The binder covers a mostly helical surface of its target, a transcriptional regulator from Alphaproteobacteria, where charged and polar side chains surround a few nonpolar ones. All structures and effects described here are predictions from a model, and none has been checked by experiment.

Target sequence: MKIQIERMQDAADRACELLKAMANRHRLLILCQLVQGERSVGELAEFLGIRDSAVSQHLTLLRKDGLVSARRDGQTIWYSIASAEARALLSTLYDVFCEPAPRRGAAPKGKITPRSRRRLERDR

Starting design, a 65-residue minibinder: RSKEEREEWFNENYLDIYDAIAEAAETGGTAGEYSDEEFDDFEAFAKEYENYFFLDKIEEVRARR

A model of the two together, with the target as the first chain:
């Protein structure tokens, strides 16, 4: 299995673009919040402890780069993560830096069976 | 104008500035509608926000001027 040089160079450019968009403490924390659900500028500003205008600028940068999207709902704009690549990378960063080590194998508690989680239509 | 006033202008016009510089970078242009002093501000504010992708575009375009 071989990767063409041109495809590897294009992938490297895209990866660098993603990394540069994420390479700021506030933008990284914004993205981490957005993985958990939609947020407004005010909620993000309160979480980060910085001005609404600074959050707005970070969000404008992230939206222009395709990492977040905006949804208008009345007077509020709700932001959400829009990049599968960013979501995957954030998950990896969380596992590396935030998950306590050591981690035991499969946890026995909290397993959800299909029947207990929600109604399923698979039995048609 | 104070740094704060220039920063506010930059933030308010960021999308237009970004699009002009990104287009110039892509097409081999120079974004000549902006002065060298404005480019100094673009670079300073891109650095302040650690907007590295935009900073790289600014530097690429500026090298042609």
């Amino acid at each position: 299995m071989k990767i063409q040089i041109e495809r590897m160079q294009d992938a490297a450019d895209r990866a660098c673009e993603l990394l540069k968009a994420m390479a700021n403490r506030h933008r990284l924390l914004i993205l981490c919040q957005l993985v958990q659900g939609e947020r407004s500028v005010g909620e993000l500003a309160e979480f980060l402890g910085i001005r609404d205008s600074a959050v707005s600028q970070h969000l404008t940068l992230l939206r222009k780069d395709g990492l977040v999207s905006a949804r208008r709902d009345g007077q509020t704009i709700w932001y959400s993560i829009a990049s599968a690549e960013a979501r995957a990378l954030l998950s990896t960063l969380y596992d590396v830096f935030c998950e306590p080590a050591p981690r035991r194998g499969a946890a026995p508690k909290g397993k959800i069976t299909p029947r207990s989680r929600r109604r399923l239509e698979r039995d048609r | 104008r104070s740094k704060e006033e220039r920063e506010e202008w930059f933030n308010e016009n960021y999308l237009d500035i970004y699009d002009a510089i990104a287009e110039a970078a892509e097409t081999g242009g120079t974004a000549g509608e902006y002065s060298d002093e404005e480019f100094d501000d673009f670079e300073a504010f891109a650095k302040e926000y650690e907007n590295y992708f935009f900073l790289d575009k600014i530097e690429e375009v500026r090298a042609r001027r």

At the start, the binder's first helix lies against target Gln57, Thr60 and Lys64. The end of its second helix and the following loop meet target Asn24, Arg27, Gln57, His58 and Leu61, and its third helix reaches Glu17, Lys20 and Ala23. Every mutation is made in the binder, on the best design so far, and judged against that design.

## Variant 1: positions 52 and 53

Changing Tyr52 to Ser and Phe53 to Tyr gives a poorer predicted binder. In the starting design, these third-helix neighbours rest on the target, Tyr52 against Lys20 and Ala23 and Phe53 against Glu17. The variant cannot be docked with confidence. Serine gives up a broad ring and tyrosine adds a hydroxyl, but either change could be responsible.

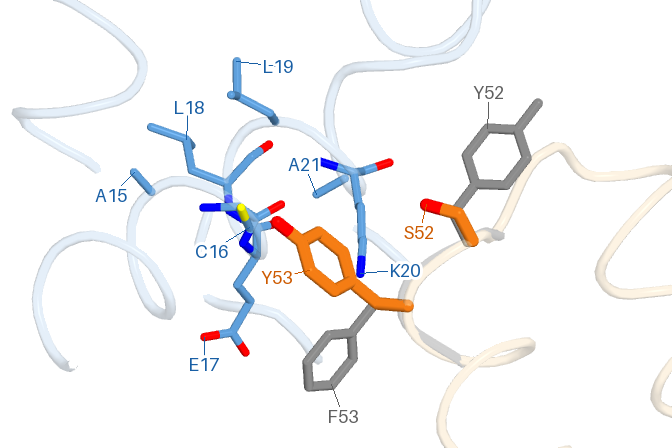
Tyr52 to Ser and Phe53 to Tyr near target Glu17 and Lys20, laid onto the earlier pose, with old side chains gray, new ones orange and target residues blue. In every panel, a dashed line is a polar contact in that particular model; a bond that most other predictions lack is treated as absent in the text.

## Variant 2: position 49

With Tyr49 to Leu, the design is predicted to bind more weakly. Tyr49, in the second helix, lies against target Gln57 and His58 and makes a backbone hydrogen bond to Arg27. Leucine yields no reliable placement, perhaps because a short, branched side chain cannot cover the same surface as a flat ring.

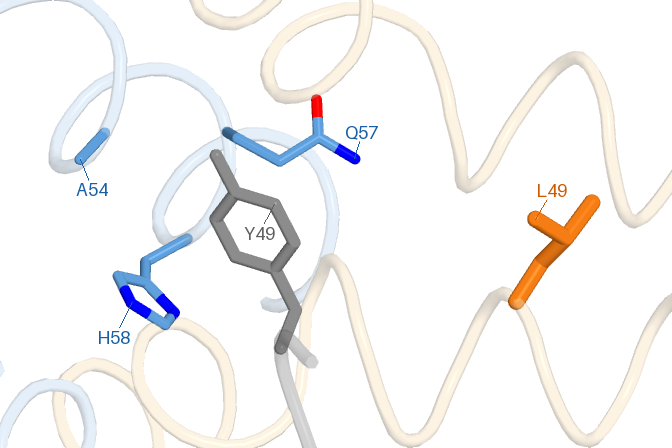
Tyr49 to Leu, overlaid on the earlier pose beside target Ala54, Gln57 and His58.

## Variant 3: position 14

Tyr14 to Leu also makes a poorer predicted binder. The tyrosine extends from the first helix onto target Gln57 and Thr60, and without it the model finds no dependable binding mode. Nonpolar character alone appears insufficient here.

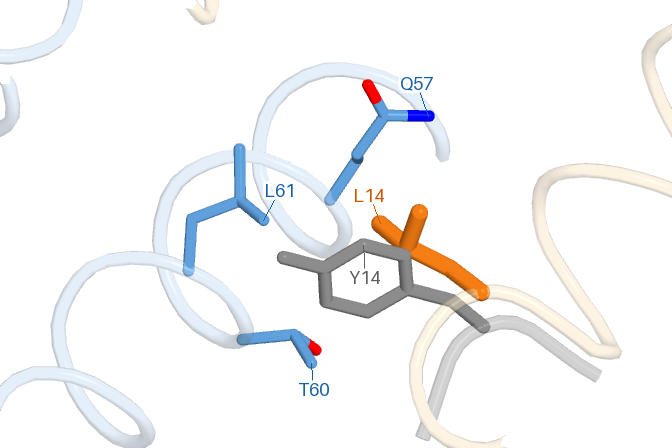
Tyr14 to Leu with target Gln57, Thr60 and Leu61.

## Variant 4: position 52

Mutating Tyr52 to Arg weakens predicted binding. The ring that lay on target Lys20 and Ala23 is gone, and the complex becomes uncertain. Arginine is long enough to reach but probably packs less well, and it would bring a positive charge close to that of Lys20.

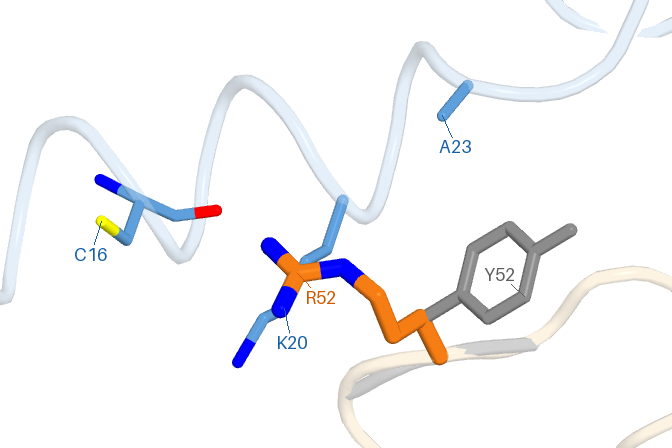
Tyr52 to Arg, superimposed on the earlier pose near target Lys20 and Ala23.

## Variant 5: position 51

The Asn51 to Tyr variant is predicted to bind more weakly. Asn51 occupies the loop between the second and third helices and touches target Leu61. A ring might be expected to suit a leucine, yet no trustworthy pose emerges. The site may be too cramped, or the loop may depend on asparagine's ability to adopt unusual backbone angles.

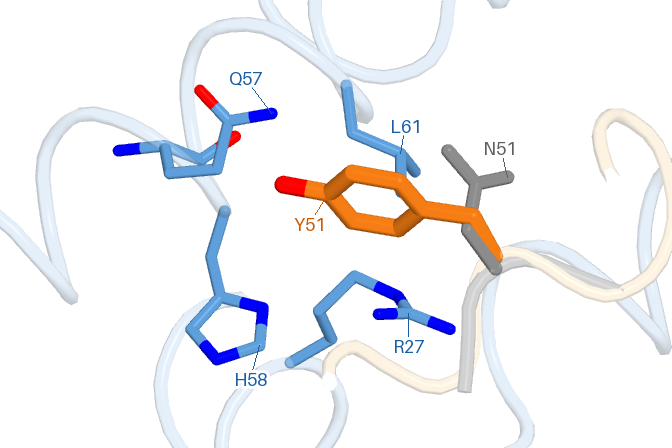
Tyr replacing Asn51, set on the earlier pose among target Arg27, Gln57, His58 and Leu61.

## Variant 6: position 14

Tyr14 to Asn produces a poorer predicted binder. Asparagine could in principle hydrogen-bond to target Gln57 or Thr60, which the tyrosine contacts, but the binder's position is left unresolved. As with leucine, the side chain may lack the necessary reach and area.

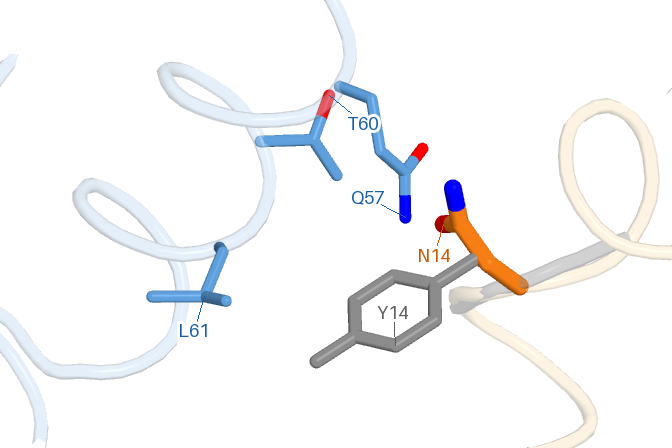
Tyr14 to Asn, overlaid on the earlier pose next to target Gln57, Thr60 and Leu61.

## Variant 7: positions 10 and 50

Together, Phe10 to Asn and Glu50 to Gly lower the predicted affinity. Phe10, in the first helix, only grazes target Gln57, whereas Glu50, in the loop, hydrogen-bonds to Asn24 and makes a backbone hydrogen bond to Arg27. The variant has no well-defined docking. Glycine removes a side chain and may loosen the loop, while losing Phe10 could disturb the binder's own fold; the two effects cannot be separated.

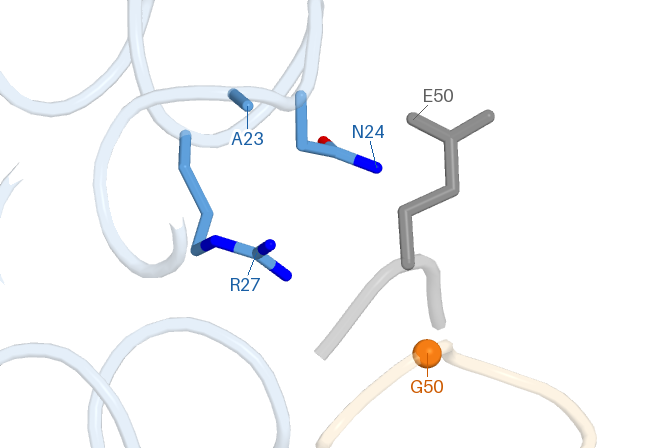
Glu50 to Gly beside target Ala23, Asn24 and Arg27.

## Variant 8: position 49

Replacing Tyr49 with Asp gives a design predicted to bind more weakly. The model no longer settles on an arrangement for the complex. Although target Arg27 is nearby, the original bond to it is a backbone interaction, and a small carboxylate seems a poor substitute for the ring on Gln57 and His58.

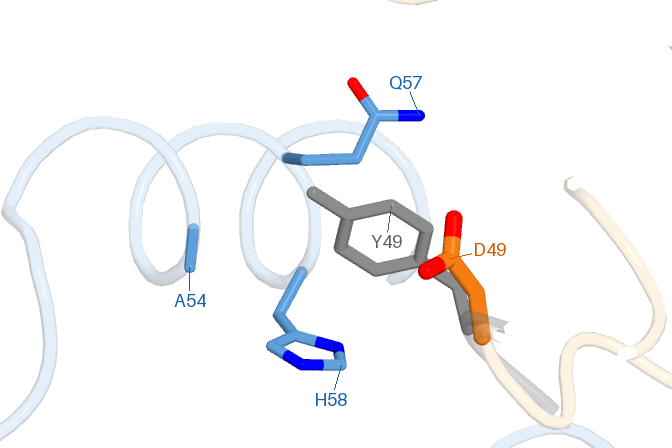
Tyr49 to Asp, placed on the earlier pose with target Ala54, Gln57 and His58.

## Variant 9: position 49

Tyr49 to Trp gives a design predicted to bind more tightly, and it becomes the best design so far. Tryptophan keeps the backbone hydrogen bond to target Arg27 and the packing on Gln57 and His58, and also reaches Ala54 and the target's last residue, Arg124. Given the leucine and aspartate results, a larger aromatic face is the likely advantage.

Other contacts shift too. Binder Glu7 forms a salt bridge with target Arg124, binder Glu48 leans on that same arginine, and binder Asn11 gains a hydrogen bond to target Gln57. Binder Tyr14 leaves Gln57 and now lies against target Thr60, Leu61 and Lys64.

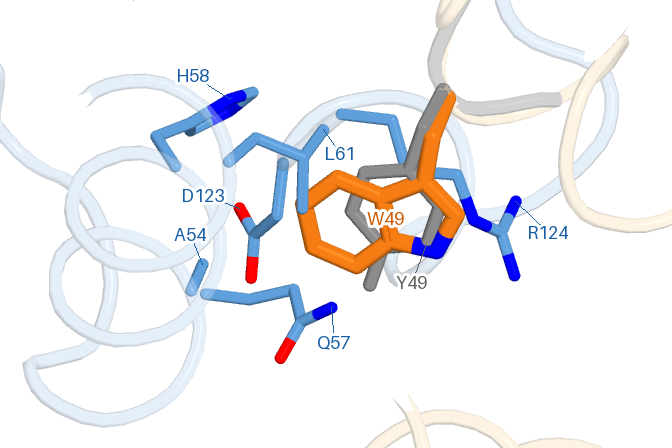
Tyr49 to Trp, with the old binder laid onto the new pose near target Ala54, Gln57, His58 and Arg124.

## Variant 10: position 14

On the Trp49 background, Tyr14 to Phe makes a much poorer predicted binder. Only a hydroxyl is removed from the ring that contacts target Thr60, Leu61 and Lys64, yet the model loses confidence in the complex. Tyr14 shows no hydrogen bond to the target, so the contacts do not explain the size of this effect.

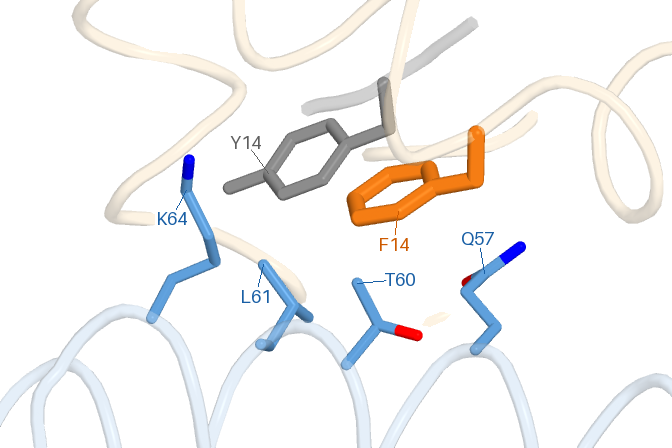
Tyr14 to Phe among target Gln57, Thr60, Leu61 and Lys64.

## Variant 11: position 18

The Tyr18 to Asp variant is predicted to bind far more weakly. Tyr18, in the first helix, rests against target Lys64. Aspartate offers a complementary charge, but no credible pose results. In this setting, charge apparently does not make up for the loss of the ring.

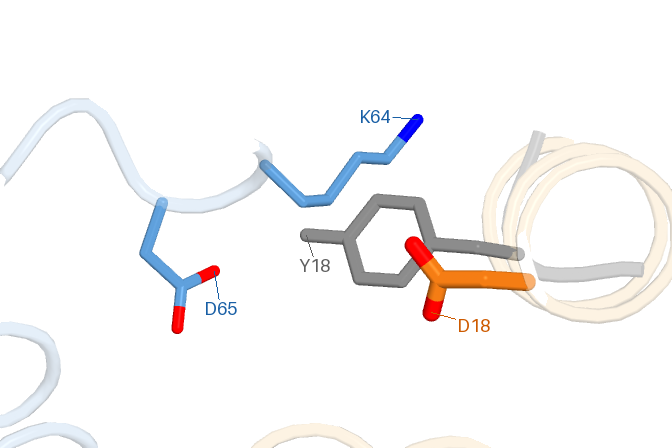
Tyr18 to Asp near target Lys64 and Asp65.

## Variant 12: position 11

Predicted binding is much weaker with Asn11 to Leu. In the best design so far, this first-helix asparagine both touches target Gln57 and hydrogen-bonds to it. Leucine is similar in size but has no polar group, and the binder can no longer be positioned reliably. A polar residue probably suits the glutamine better.

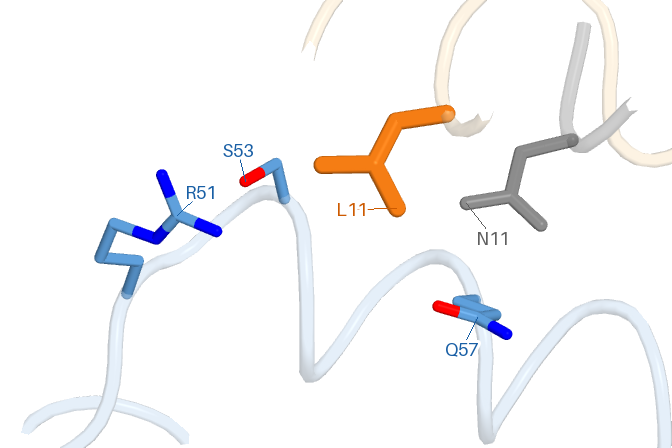
Asn11 to Leu with target Arg51, Ser53 and Gln57.

## Variant 13: position 49

Trp49 to Glu yields a far poorer predicted binder. It removes the ring system spanning target Ala54, Gln57, His58 and Arg124, and leaves the docking in doubt. As with aspartate, nearby arginines do not rescue an acidic residue, which supports the view that this site needs aromatic bulk.

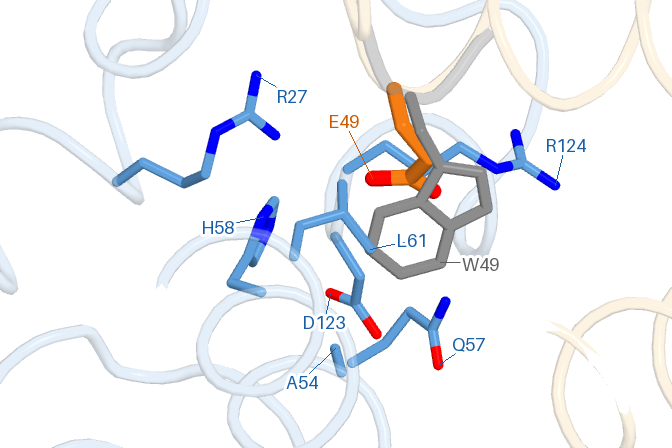
Trp49 to Glu, overlaid on the earlier pose with target Arg27, Ala54, Gln57, His58 and Arg124.

## Variant 14: positions 18 and 53

Combining Tyr18 to Asp with Phe53 to Asn gives a better predicted binder, and both mutations are carried forward alongside Trp49. Asp18 stays against target Lys64, as the tyrosine did, and adds a salt bridge to it. Asn53 retains the contacts that Phe53 had with target Glu17 and Lys20, and adds hydrogen bonds to the Glu17 backbone and to Asp65. Meanwhile, binder Glu7 and Glu48 let go of target Arg124, and binder Asn11 loses its hydrogen bond to Gln57, so these contacts appear dispensable.

This design differs from variant 11 only at position 53, so Asn53 is what turns the large predicted loss with Asp18 into a gain. Its amide may anchor the third helix well enough for the salt bridge to form. Asn53 is not tested alone, so whether Asp18 adds anything remains unknown.

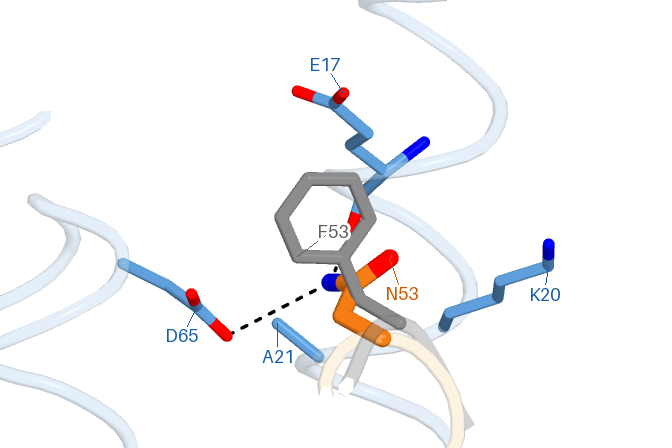
Phe53 to Asn among target Glu17, Lys20, Ala21 and Asp65.

## Variant 15: position 52

With Tyr52 to Trp, the design is predicted to bind much more weakly. Tyrosine still lies on target Lys20 and Ala23 in the best design so far, whereas the tryptophan variant has no convincing bound arrangement. The larger ring may not fit. Taken with the arginine result, this suggests a site matched to tyrosine's shape.

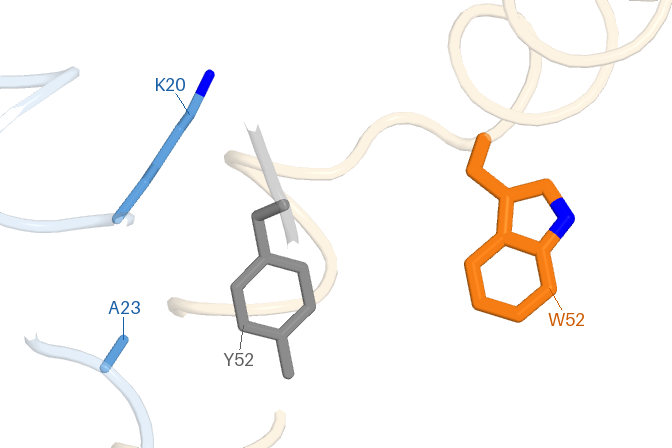
Tyr52 to Trp, superimposed on the earlier pose beside target Lys20 and Ala23.

## Variant 16: position 16

The Asp16 to Glu variant is predicted to bind more tightly, and the mutation is kept. Neither residue makes a persistent contact with the target, so the interface offers no explanation. Glutamate favors helices more than aspartate does and may steady the first helix without changing the charge.

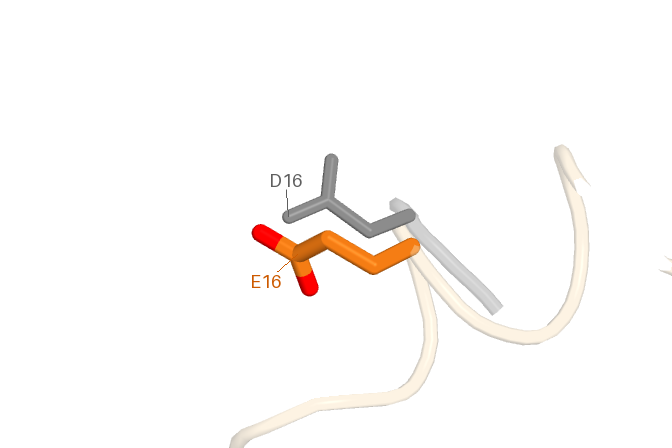
Asp16 to Glu, with no target residue close enough to be drawn.

## The final design

Variant 16 is the best design overall, carrying Asp16 to Glu, Tyr18 to Asp, Tyr49 to Trp and Phe53 to Asn. It is a far better predicted binder than the starting design, and its interface is modelled with confidence.

Final sequence: RSKEEREEWFNENYLEIDDAIAEAAETGGTAGEYSDEEFDDFEAFAKEWENYNFLDKIEEVRARR

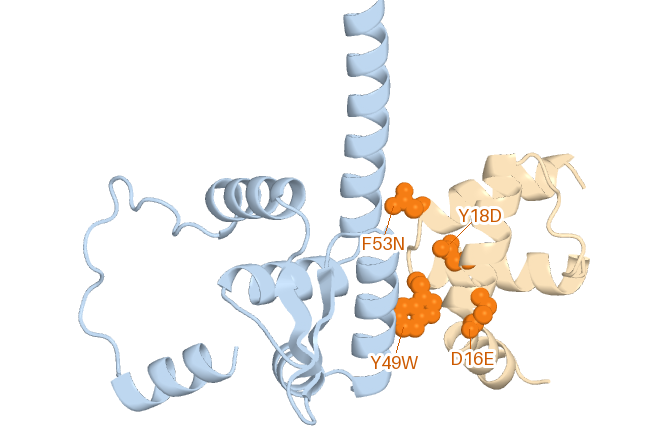
The whole final complex, with the target pale blue, the binder pale orange and the side chains that differ from the start as orange spheres.

## What the target wants from a binder

The predictions favor aromatic residues at three binder positions: tryptophan at 49 over target Ala54, Gln57 and His58, tyrosine at 14 over Thr60 and Leu61, and tyrosine at 52 over Lys20 and Ala23. Compact amides suit the positions around them, with binder Asn11 at target Gln57, Asn51 at Leu61, and Asn53 linking Glu17 to Asp65. The backbone hydrogen bonds from binder positions 49 and 50 to target Arg27 persist from start to finish, as does the bond from Glu50 to Asn24. Acidic binder residues meet the target's lysines, Asp18 and Asp19 at Lys64 and Asp56 at Lys20, while glutamate is preferred at 16, away from the interface.

The predictions disfavor leucine or an acid at binder position 49, leucine at 11, tyrosine at 51, and every replacement tried for Tyr14 and Tyr52, even other aromatics. They also caution against adding a charge simply because an opposite one is near: Asp18 is favored only in the company of Asn53.